# Mutating a minibinder against a DUF3010 family protein

The target was a DUF3010 family protein from an uncultured Treponema sp.

Target sequence: MHIGIEVKKQEIIIVSSNAIKNDLIPGYSVKLSLDNDEISECIDFKKSLKMLFEEKQVSQISLIVGNSDSSKIRIIIEYLIQEVSYQLNILINTYSSTAIKKLKDKFAKENKVDFSDYCSRFNLKKYQENAFLVTWRYGK

Starting binder: QRLLSEEDRDLMLRAIHARYVYYRYLDGSAIGKEAKKYVLRVIRGSRKFQQTQSDESRAELRAAVTDFEAWIEEQARKAQ

Predicted complex (target, then binder):
């Protein structure tokens, strides 16, 4: 199972995807949050990630990361996700916000449809779109 | 799509843990300015290693992580 993850403030937005005959199809969506950066909260957040990744049999992660100016809690969330992925031996790739814009443009050229319009076919919400997009195999 | 070796995963986990220690405990502390010098080296090394996976980038990352871990241990000893 391939999932895309976007970090928004103290939440992560997770969207799964499948490729059926090279068509990108969304699956489930989950939100998780890290309420604060206390150690017990970080431990619980990692437990939730491990349970989710194991239950859903996640084999690949595409993670959108912020730049060096990102908030402290966003940076912590990004590293907790990466830590869990390495602990579970899950393939993880990271993408910058700039890569998201380029990926949207490439999607539109290859599929002759705006990505947001494509997402509307599946009733995806705006906040889910970037997480879904990064599961598309850009550059492969 | 290539998974990291077990040894390279362990190195990345050490790098991630070191960066977490910085942001959780050291940033904004009395020793945070010095700690920032070490963590920036780990951040740059991690990115370079993930992008290239070369022997040179692995060695640079290992050195960055090892140096920061040693510095943290020295700070802990001084605080006792």
């Amino acid at each position: 199972m391939h999932i895309g993850i976007e970090v928004k403030k103290q939440e992560i937005i997770i969207v799964s995807s499948n490729a059926i005959k090279n068509d990108l199809i969304p699956g489930y969506s989950v939100k998780l949050s890290l309420d604060n950066d206390e150690i017990s909260e970080c431990i619980d957040f990692k437990k939730s990630l491990k349970m989710l990744f194991e239950e859903k049999q996640v084999s690949q992660i595409s993670l959108i990361v912020g730049n060096s100016d990102s908030s402290k809690i966003r940076i912590i969330i990004e590293y907790l996700i990466q830590e869990v992925s390495y602990q579970l031996n899950i393939l993880i790739n990271t993408y910058s916000s700039t890569a998201i814009k380029k990926l949207k443009d490439k999607f539109a050229k290859e599929n002759k449809v705006d990505f947001s319009d494509y997402c509307s076919r599946f009733n995806l919400k705006k906040y889910q779109e970037n997480a879904f997009l990064v599961t598309w195999r850009y550059g492969k | 799509q290539r998974l990291l070796s077990e040894e390279d995963r362990d190195l990345m986990l050490r790098a991630i843990h070191a960066r977490y220690v910085y942001y959780r405990y050291l940033d904004g502390s009395a020793i945070g300015k010095e700690a920032k010098k070490y963590v920036l080296r780990v951040i740059r090394g991690s990115r370079k290693f993930q992008q290239t996976q070369s022997d040179e980038s692995r060695a640079e990352l290992r050195a960055a992580v090892t140096d920061f871990e040693a510095w943290i241990e020295e700070q802990a000893r001084k605080a006792q």

No binding measurements entered this work; every structure and outcome is a prediction.

## The N-terminal loop and the far end of helix 1

The first candidate, L4R, had a looser predicted hold on the target than the starting design. It put a charged side chain in place of a leucine in the binder's N-terminal loop. Neither version could be placed reliably on the target, so contacts could not explain the difference.

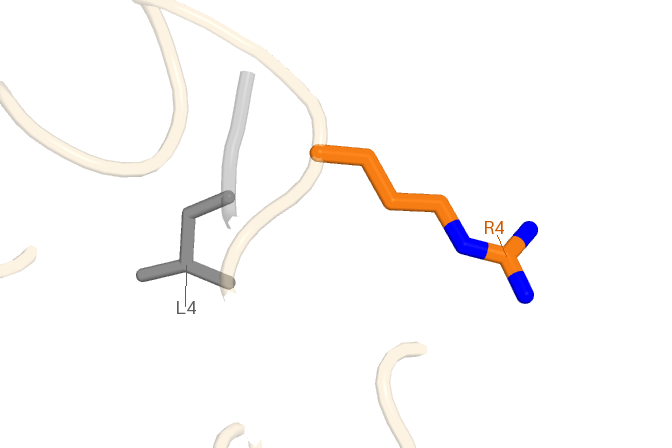
L4R, old binder overlaid on the new pose, with the old side chain gray and the new one orange; target residues, blue in these close-ups, are too distant to appear. Dashes in these pictures mark polar contacts in a single prediction; the text goes by what most predictions agree on, which may be fewer bonds.

The outcome of R24N for modelled engagement of the target was a loss. This helix 1 mutation shortened arginine to a neutral amide, and the binder's placement stayed uncertain.

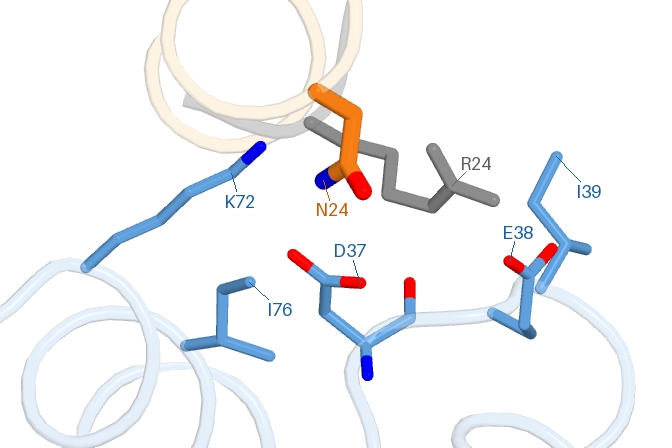
R24N with target D37, E38, I39, K72 and I76.

Q1Y was predicted to roughly preserve affinity. An aromatic ring at the tip of the chain still yielded no dependable pose, and the starting design remained the current lead.

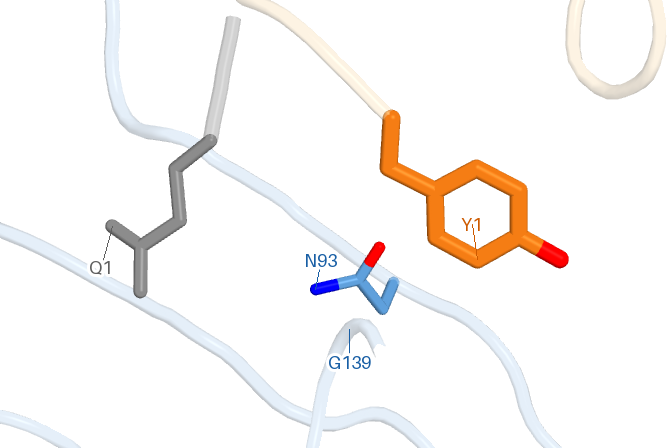
Q1Y with target N93 and G139, old binder overlaid on the new pose.

With R24Y, the computed hold on the target was far firmer. The binder now had a well-defined pose, in which Y24 hydrogen-bonded to the backbone of target D37 and rested against target I39. Tyrosine probably suited this spot because it combines a broad hydrophobic ring with a polar tip, which neither arginine nor asparagine offers. This candidate became the current lead.

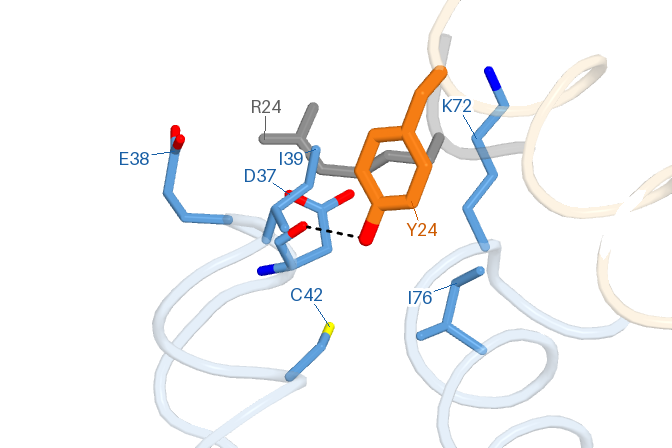
R24Y with target D37, E38, I39, C42, K72 and I76.

## Helix 1 and its flanking loops

I16A left predicted engagement essentially unchanged, although the pose shifted. In helix 1, I16 had lain against target Q82, E83 and Y86, whereas A16 met Y79 and Q82. Binder L13 and H17 gained contact with target Y79, and binder R19 hydrogen-bonded to the backbone of target G66. Meanwhile, binder L3, L4 and L13 lost target N89, Y86 and Q87, respectively. The gains apparently offset the losses, and I16 was retained.

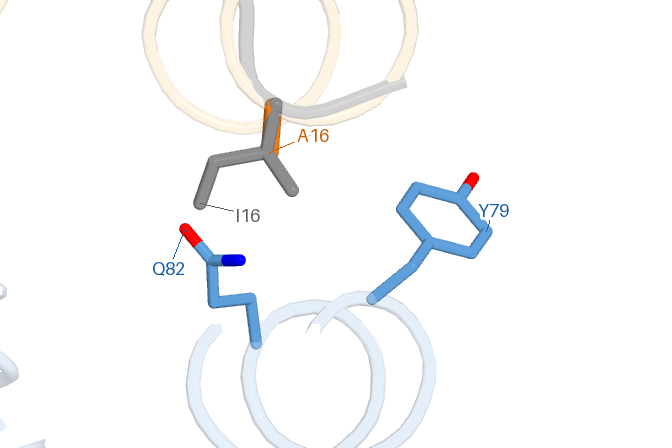
I16A with target Y79 and Q82, old binder overlaid on the new pose.

I16Y, compared with the current lead, was predicted to reduce affinity sharply. The isoleucine's contacts with target Q82, E83 and Y86 gave way to an uncertain pose. Since alanine had been tolerated, the likely problem was too much bulk between the two helices.

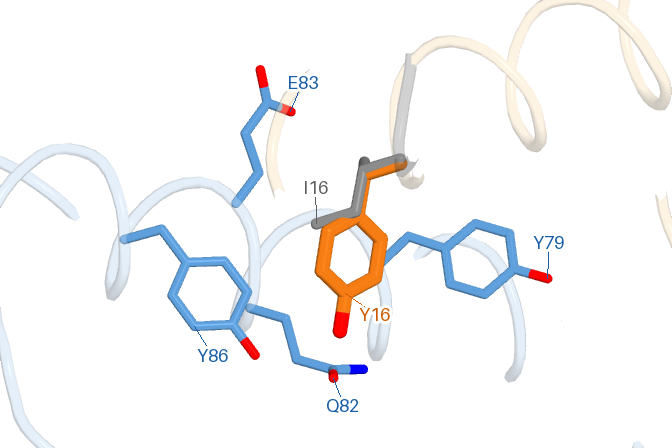
I16Y with target Y79, Q82, E83 and Y86, variant overlaid on the earlier design's pose.

The R2F candidate's predicted hold was looser than the current lead's. Arginine and phenylalanine at this loop position both only grazed target L91. The ring found no substantial hydrophobic contact, but the contacts gave no clear reason for the decline.

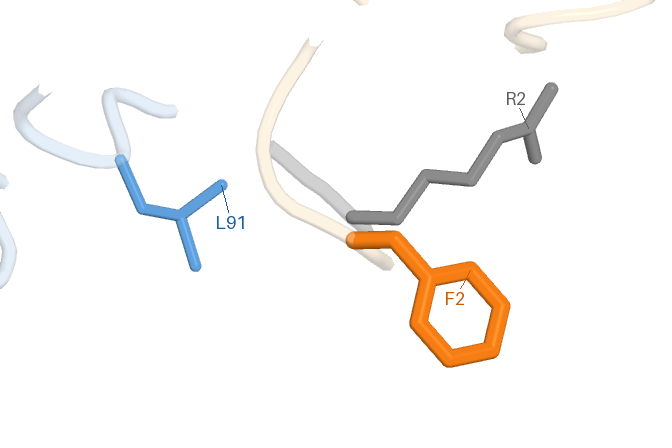
R2F with target L91.

The outcome of D27N for modelled engagement was a large loss. D27, in the loop after helix 1, had formed a salt bridge with target K72, while N27 made no lasting target contact. Binder Y23 also lost its hydrogen bond to target D37 and its contact with I76, and binder L13 left target Q87. New contacts from binder I16 to target Y79 and binder Y23 to target I75 did not compensate. Asparagine is nearly the same size as aspartate, which pointed to the negative charge as the useful feature.

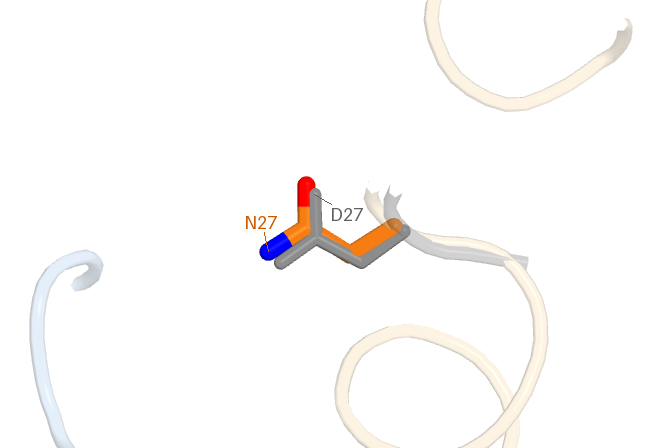
D27N, old binder overlaid on the new pose, with no target residue near enough to draw.

L3T was predicted to reduce affinity greatly. L3 had nestled against target N89, I90 and L91, where a loop runs into a strand, and with threonine the pose became unreliable. A shorter side chain that branches next to the backbone probably could not cover the same surface.

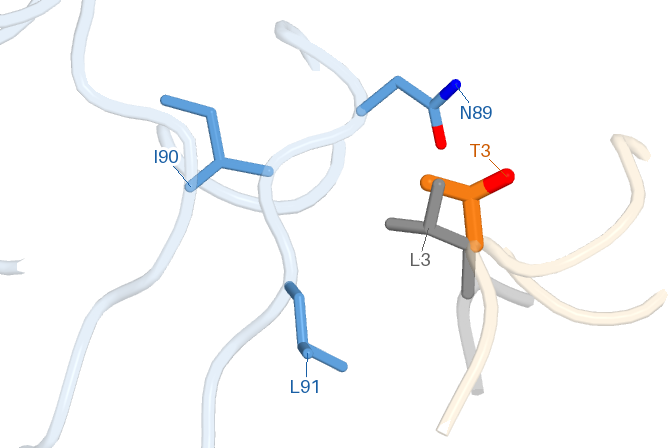
L3T with target N89, I90 and L91.

## The middle of helix 1

Judged against the current lead, the R19Q candidate's predicted hold was firmer. Glutamine, like arginine, both hydrogen-bonded to target Y79 and lay against it, so the contact changes were elsewhere. Binder Y20 gained a hydrogen bond to the backbone of target L80. Binder Y23 moved onto target I75 and Y79, giving up its contact with K72 and its hydrogen bond to D37. The shorter, neutral side chain may have let helix 1 settle more favorably. R19Q joined R24Y in the current lead.

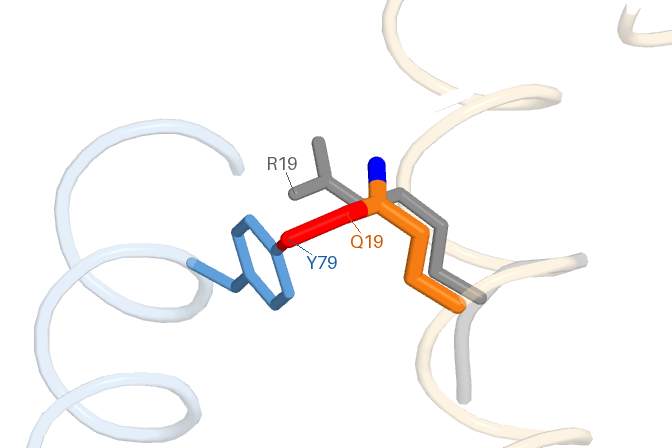
R19Q with target Y79.

For I16M, the computed outcome was a steep loss of engagement. Where isoleucine had fitted against target Q82, E83 and Y86, methionine left the binder without a dependable placement. Hydrophobicity alone was evidently insufficient, and the longer side chain may have been hard to accommodate.

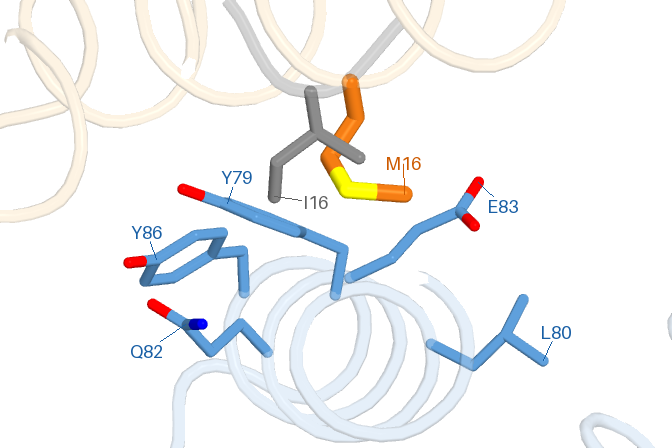
I16M with target Y79, L80, Q82, E83 and Y86.

M12F was also predicted to reduce affinity greatly. M12, one helical turn before I16, had leaned on target Y86. Phenylalanine might in principle stack with that ring, but no reliable pose emerged. The flexible methionine perhaps followed the surface in a way that a rigid ring could not.

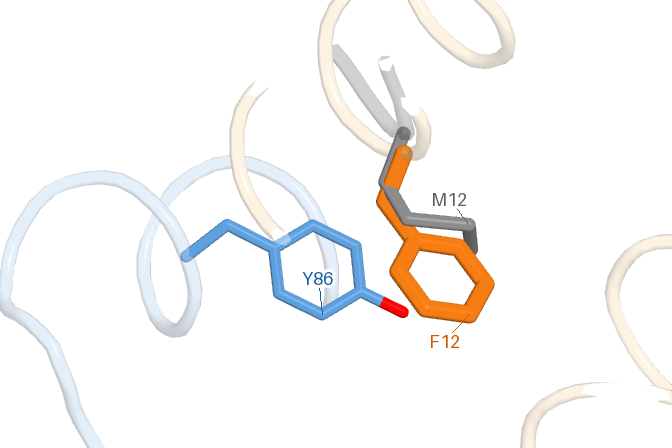
M12F with target Y86.

## Around target Y86 and the neighboring strand

With Q50W, the predicted hold was far looser. Q50 had reached from helix 2 to hydrogen-bond with target Y86 and T94, and the tryptophan candidate had no well-defined pose. The large indole probably could neither reproduce the amide's bonds nor fit the available space.

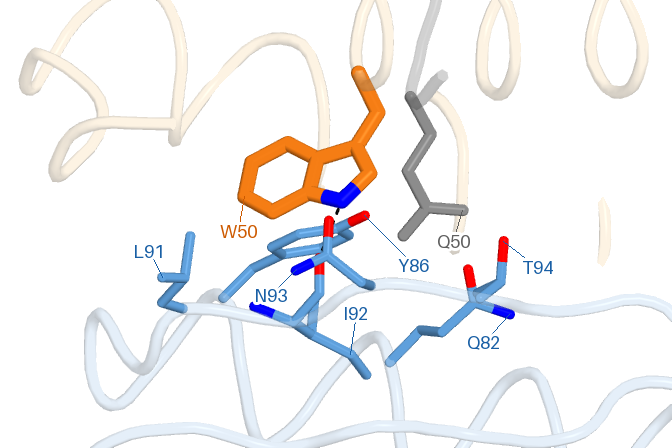
Q50W with target Q82, Y86, L91, I92, N93 and T94.

The outcome of L3I for modelled engagement was a large loss. Leucine's packing against target N89, I90 and L91 dwindled to marginal contact with N89 and L91, and binder Q50 lost its hydrogen bond to target T94. Because the two residues are isomers, this implicated shape: isoleucine, like threonine, branches close to the backbone.

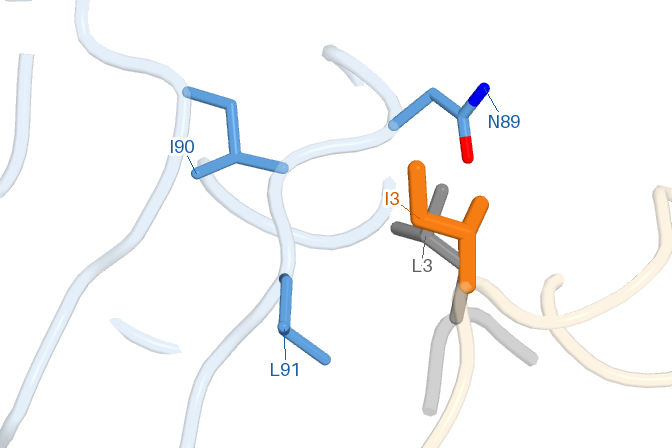
L3I with target N89, I90 and L91.

R9T was predicted to weaken affinity severely. R9, early in helix 1, had hydrogen-bonded to the backbone of target Y86 and to N89, while lying along both residues. With threonine, the binder's placement was uncertain. The short side chain presumably lacked both the reach and the multiple hydrogen-bond donors of arginine.

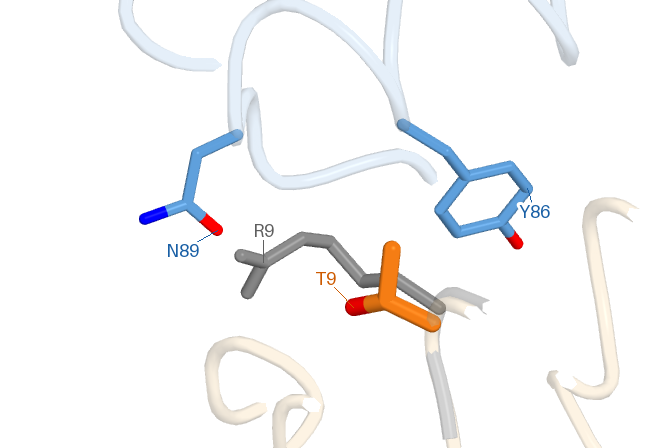
R9T with target Y86 and N89.

The I16H candidate's computed hold was far looser than the current lead's. Histidine offered a polar ring where isoleucine had met target Q82, E83 and Y86, but no trustworthy pose resulted. Together with tyrosine and methionine, it suggested that this site had little room for anything extending beyond isoleucine.

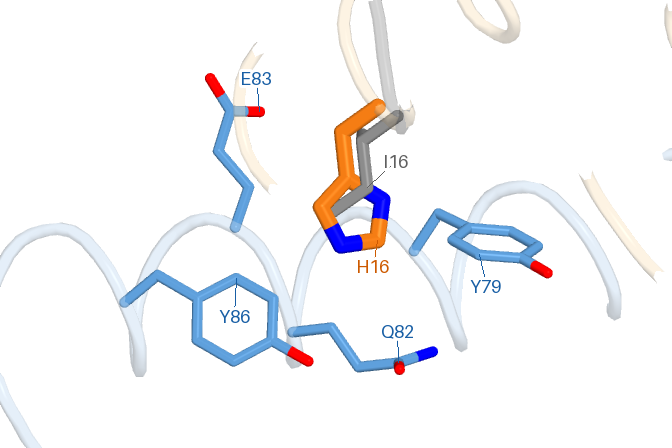
I16H with target Y79, Q82, E83 and Y86.

## Contacts near target Y79 and L91

I43V brought no real change in predicted engagement. Both side chains at this helix 2 position only brushed target Y79, consistent with a peripheral role. Binder Y24 lost its packing against target D37 at no evident cost, and the mutation was not carried forward.

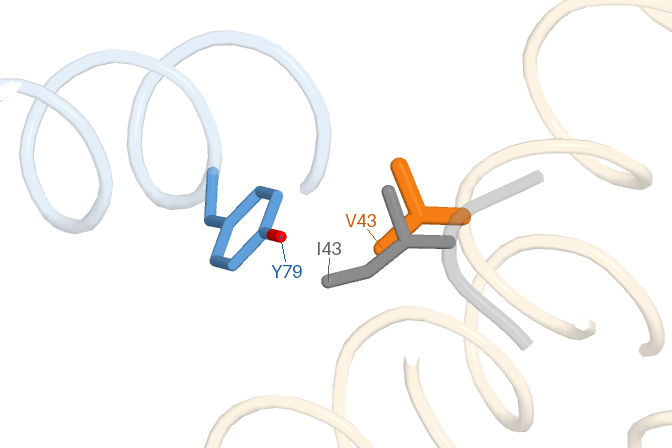
I43V with target Y79.

L3Q was predicted to reduce affinity, though less than L3T or L3I. Glutamine kept contact with target L91 and formed hydrogen bonds to N89 and to the backbones of N89 and L91. However, leucine's packing against N89 and I90 was gone, as were the contact of binder L13 with target Q87 and the bond from binder Y20 to the target L80 backbone. Glutamine's unbranched base may have fitted better than threonine or isoleucine, but its polar bonds apparently could not replace leucine's packing.

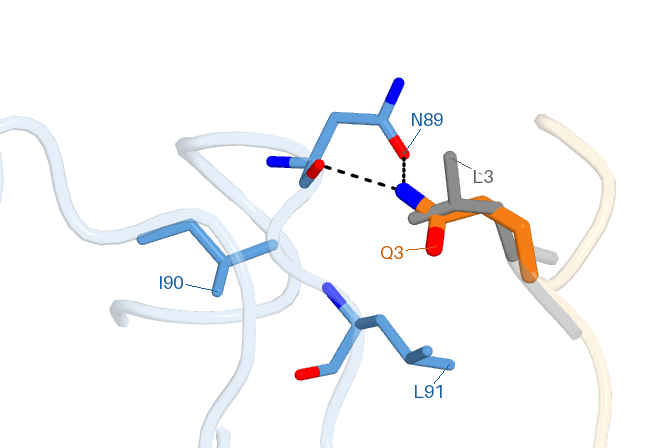
L3Q with target N89, I90 and L91.

Judged against the current lead, Y23I had a firmer predicted hold. In helix 1, Y23 had rested on target I75 and Y79, whereas I23 contacted K72, I76 and Y79. The compact aliphatic side chain probably fitted better among these residues on successive turns of the target helix, outweighing the loss of binder Q50's hydrogen bond to target T94. The mutation was kept.

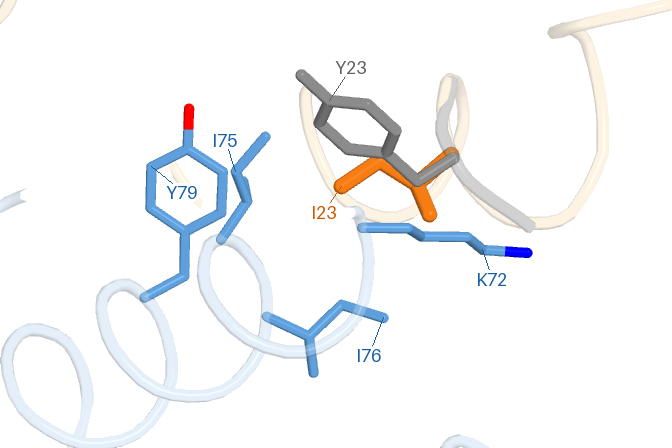
Y23I with target K72, I75, I76 and Y79.

## What the target wants from a binder

The best design overall was R19Q/Y23I/R24Y. It had a confidently modelled interface and far stronger predicted binding than the starting design.

Final binder: QRLLSEEDRDLMLRAIHAQYVYIYYLDGSAIGKEAKKYVLRVIRGSRKFQQTQSDESRAELRAAVTDFEAWIEEQARKAQ

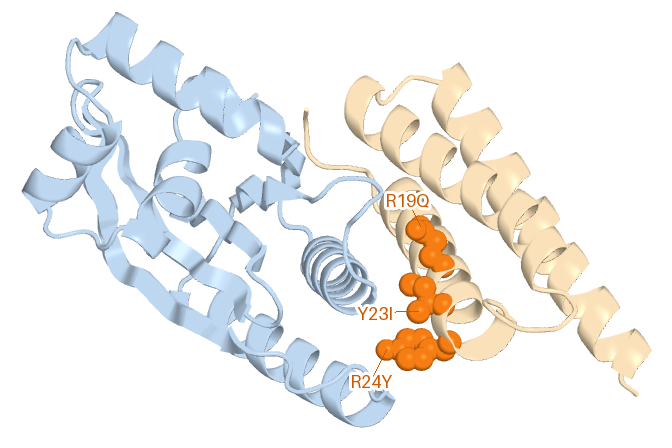
The final complex, with the target pale blue, the binder pale orange and the side chains that differ from the start as orange spheres.

The predictions favor a binder helix laid along the target helix spanning K72 to Q87. At one end, they favor tyrosine at binder position 24, bonding to the target D37 backbone and covering I39 and I76, beside a compact hydrophobic residue at 23. They also favor aspartate over asparagine at 27, although its salt bridge with target K72 was not among the final design's contacts.

In the middle, glutamine is preferred to arginine at binder position 19, against target Y79, and position 16 needs a side chain no longer than isoleucine. Binder L13, H17 and Y20 all engage target E83 in the model, but were never mutated.

At the other end, the predictions favor surrounding target Y86 with a long hydrogen-bond donor at binder position 9, a flexible hydrophobic residue at 12 and an amide at 50. Leucine at binder position 3 covers target N89 to L91.

The changes to avoid, by these predictions, are rings or longer side chains at 16, bulky aromatics at 12 and 50, a short residue at 9, loss of charge at 27, and polar or β-branched replacements at 3.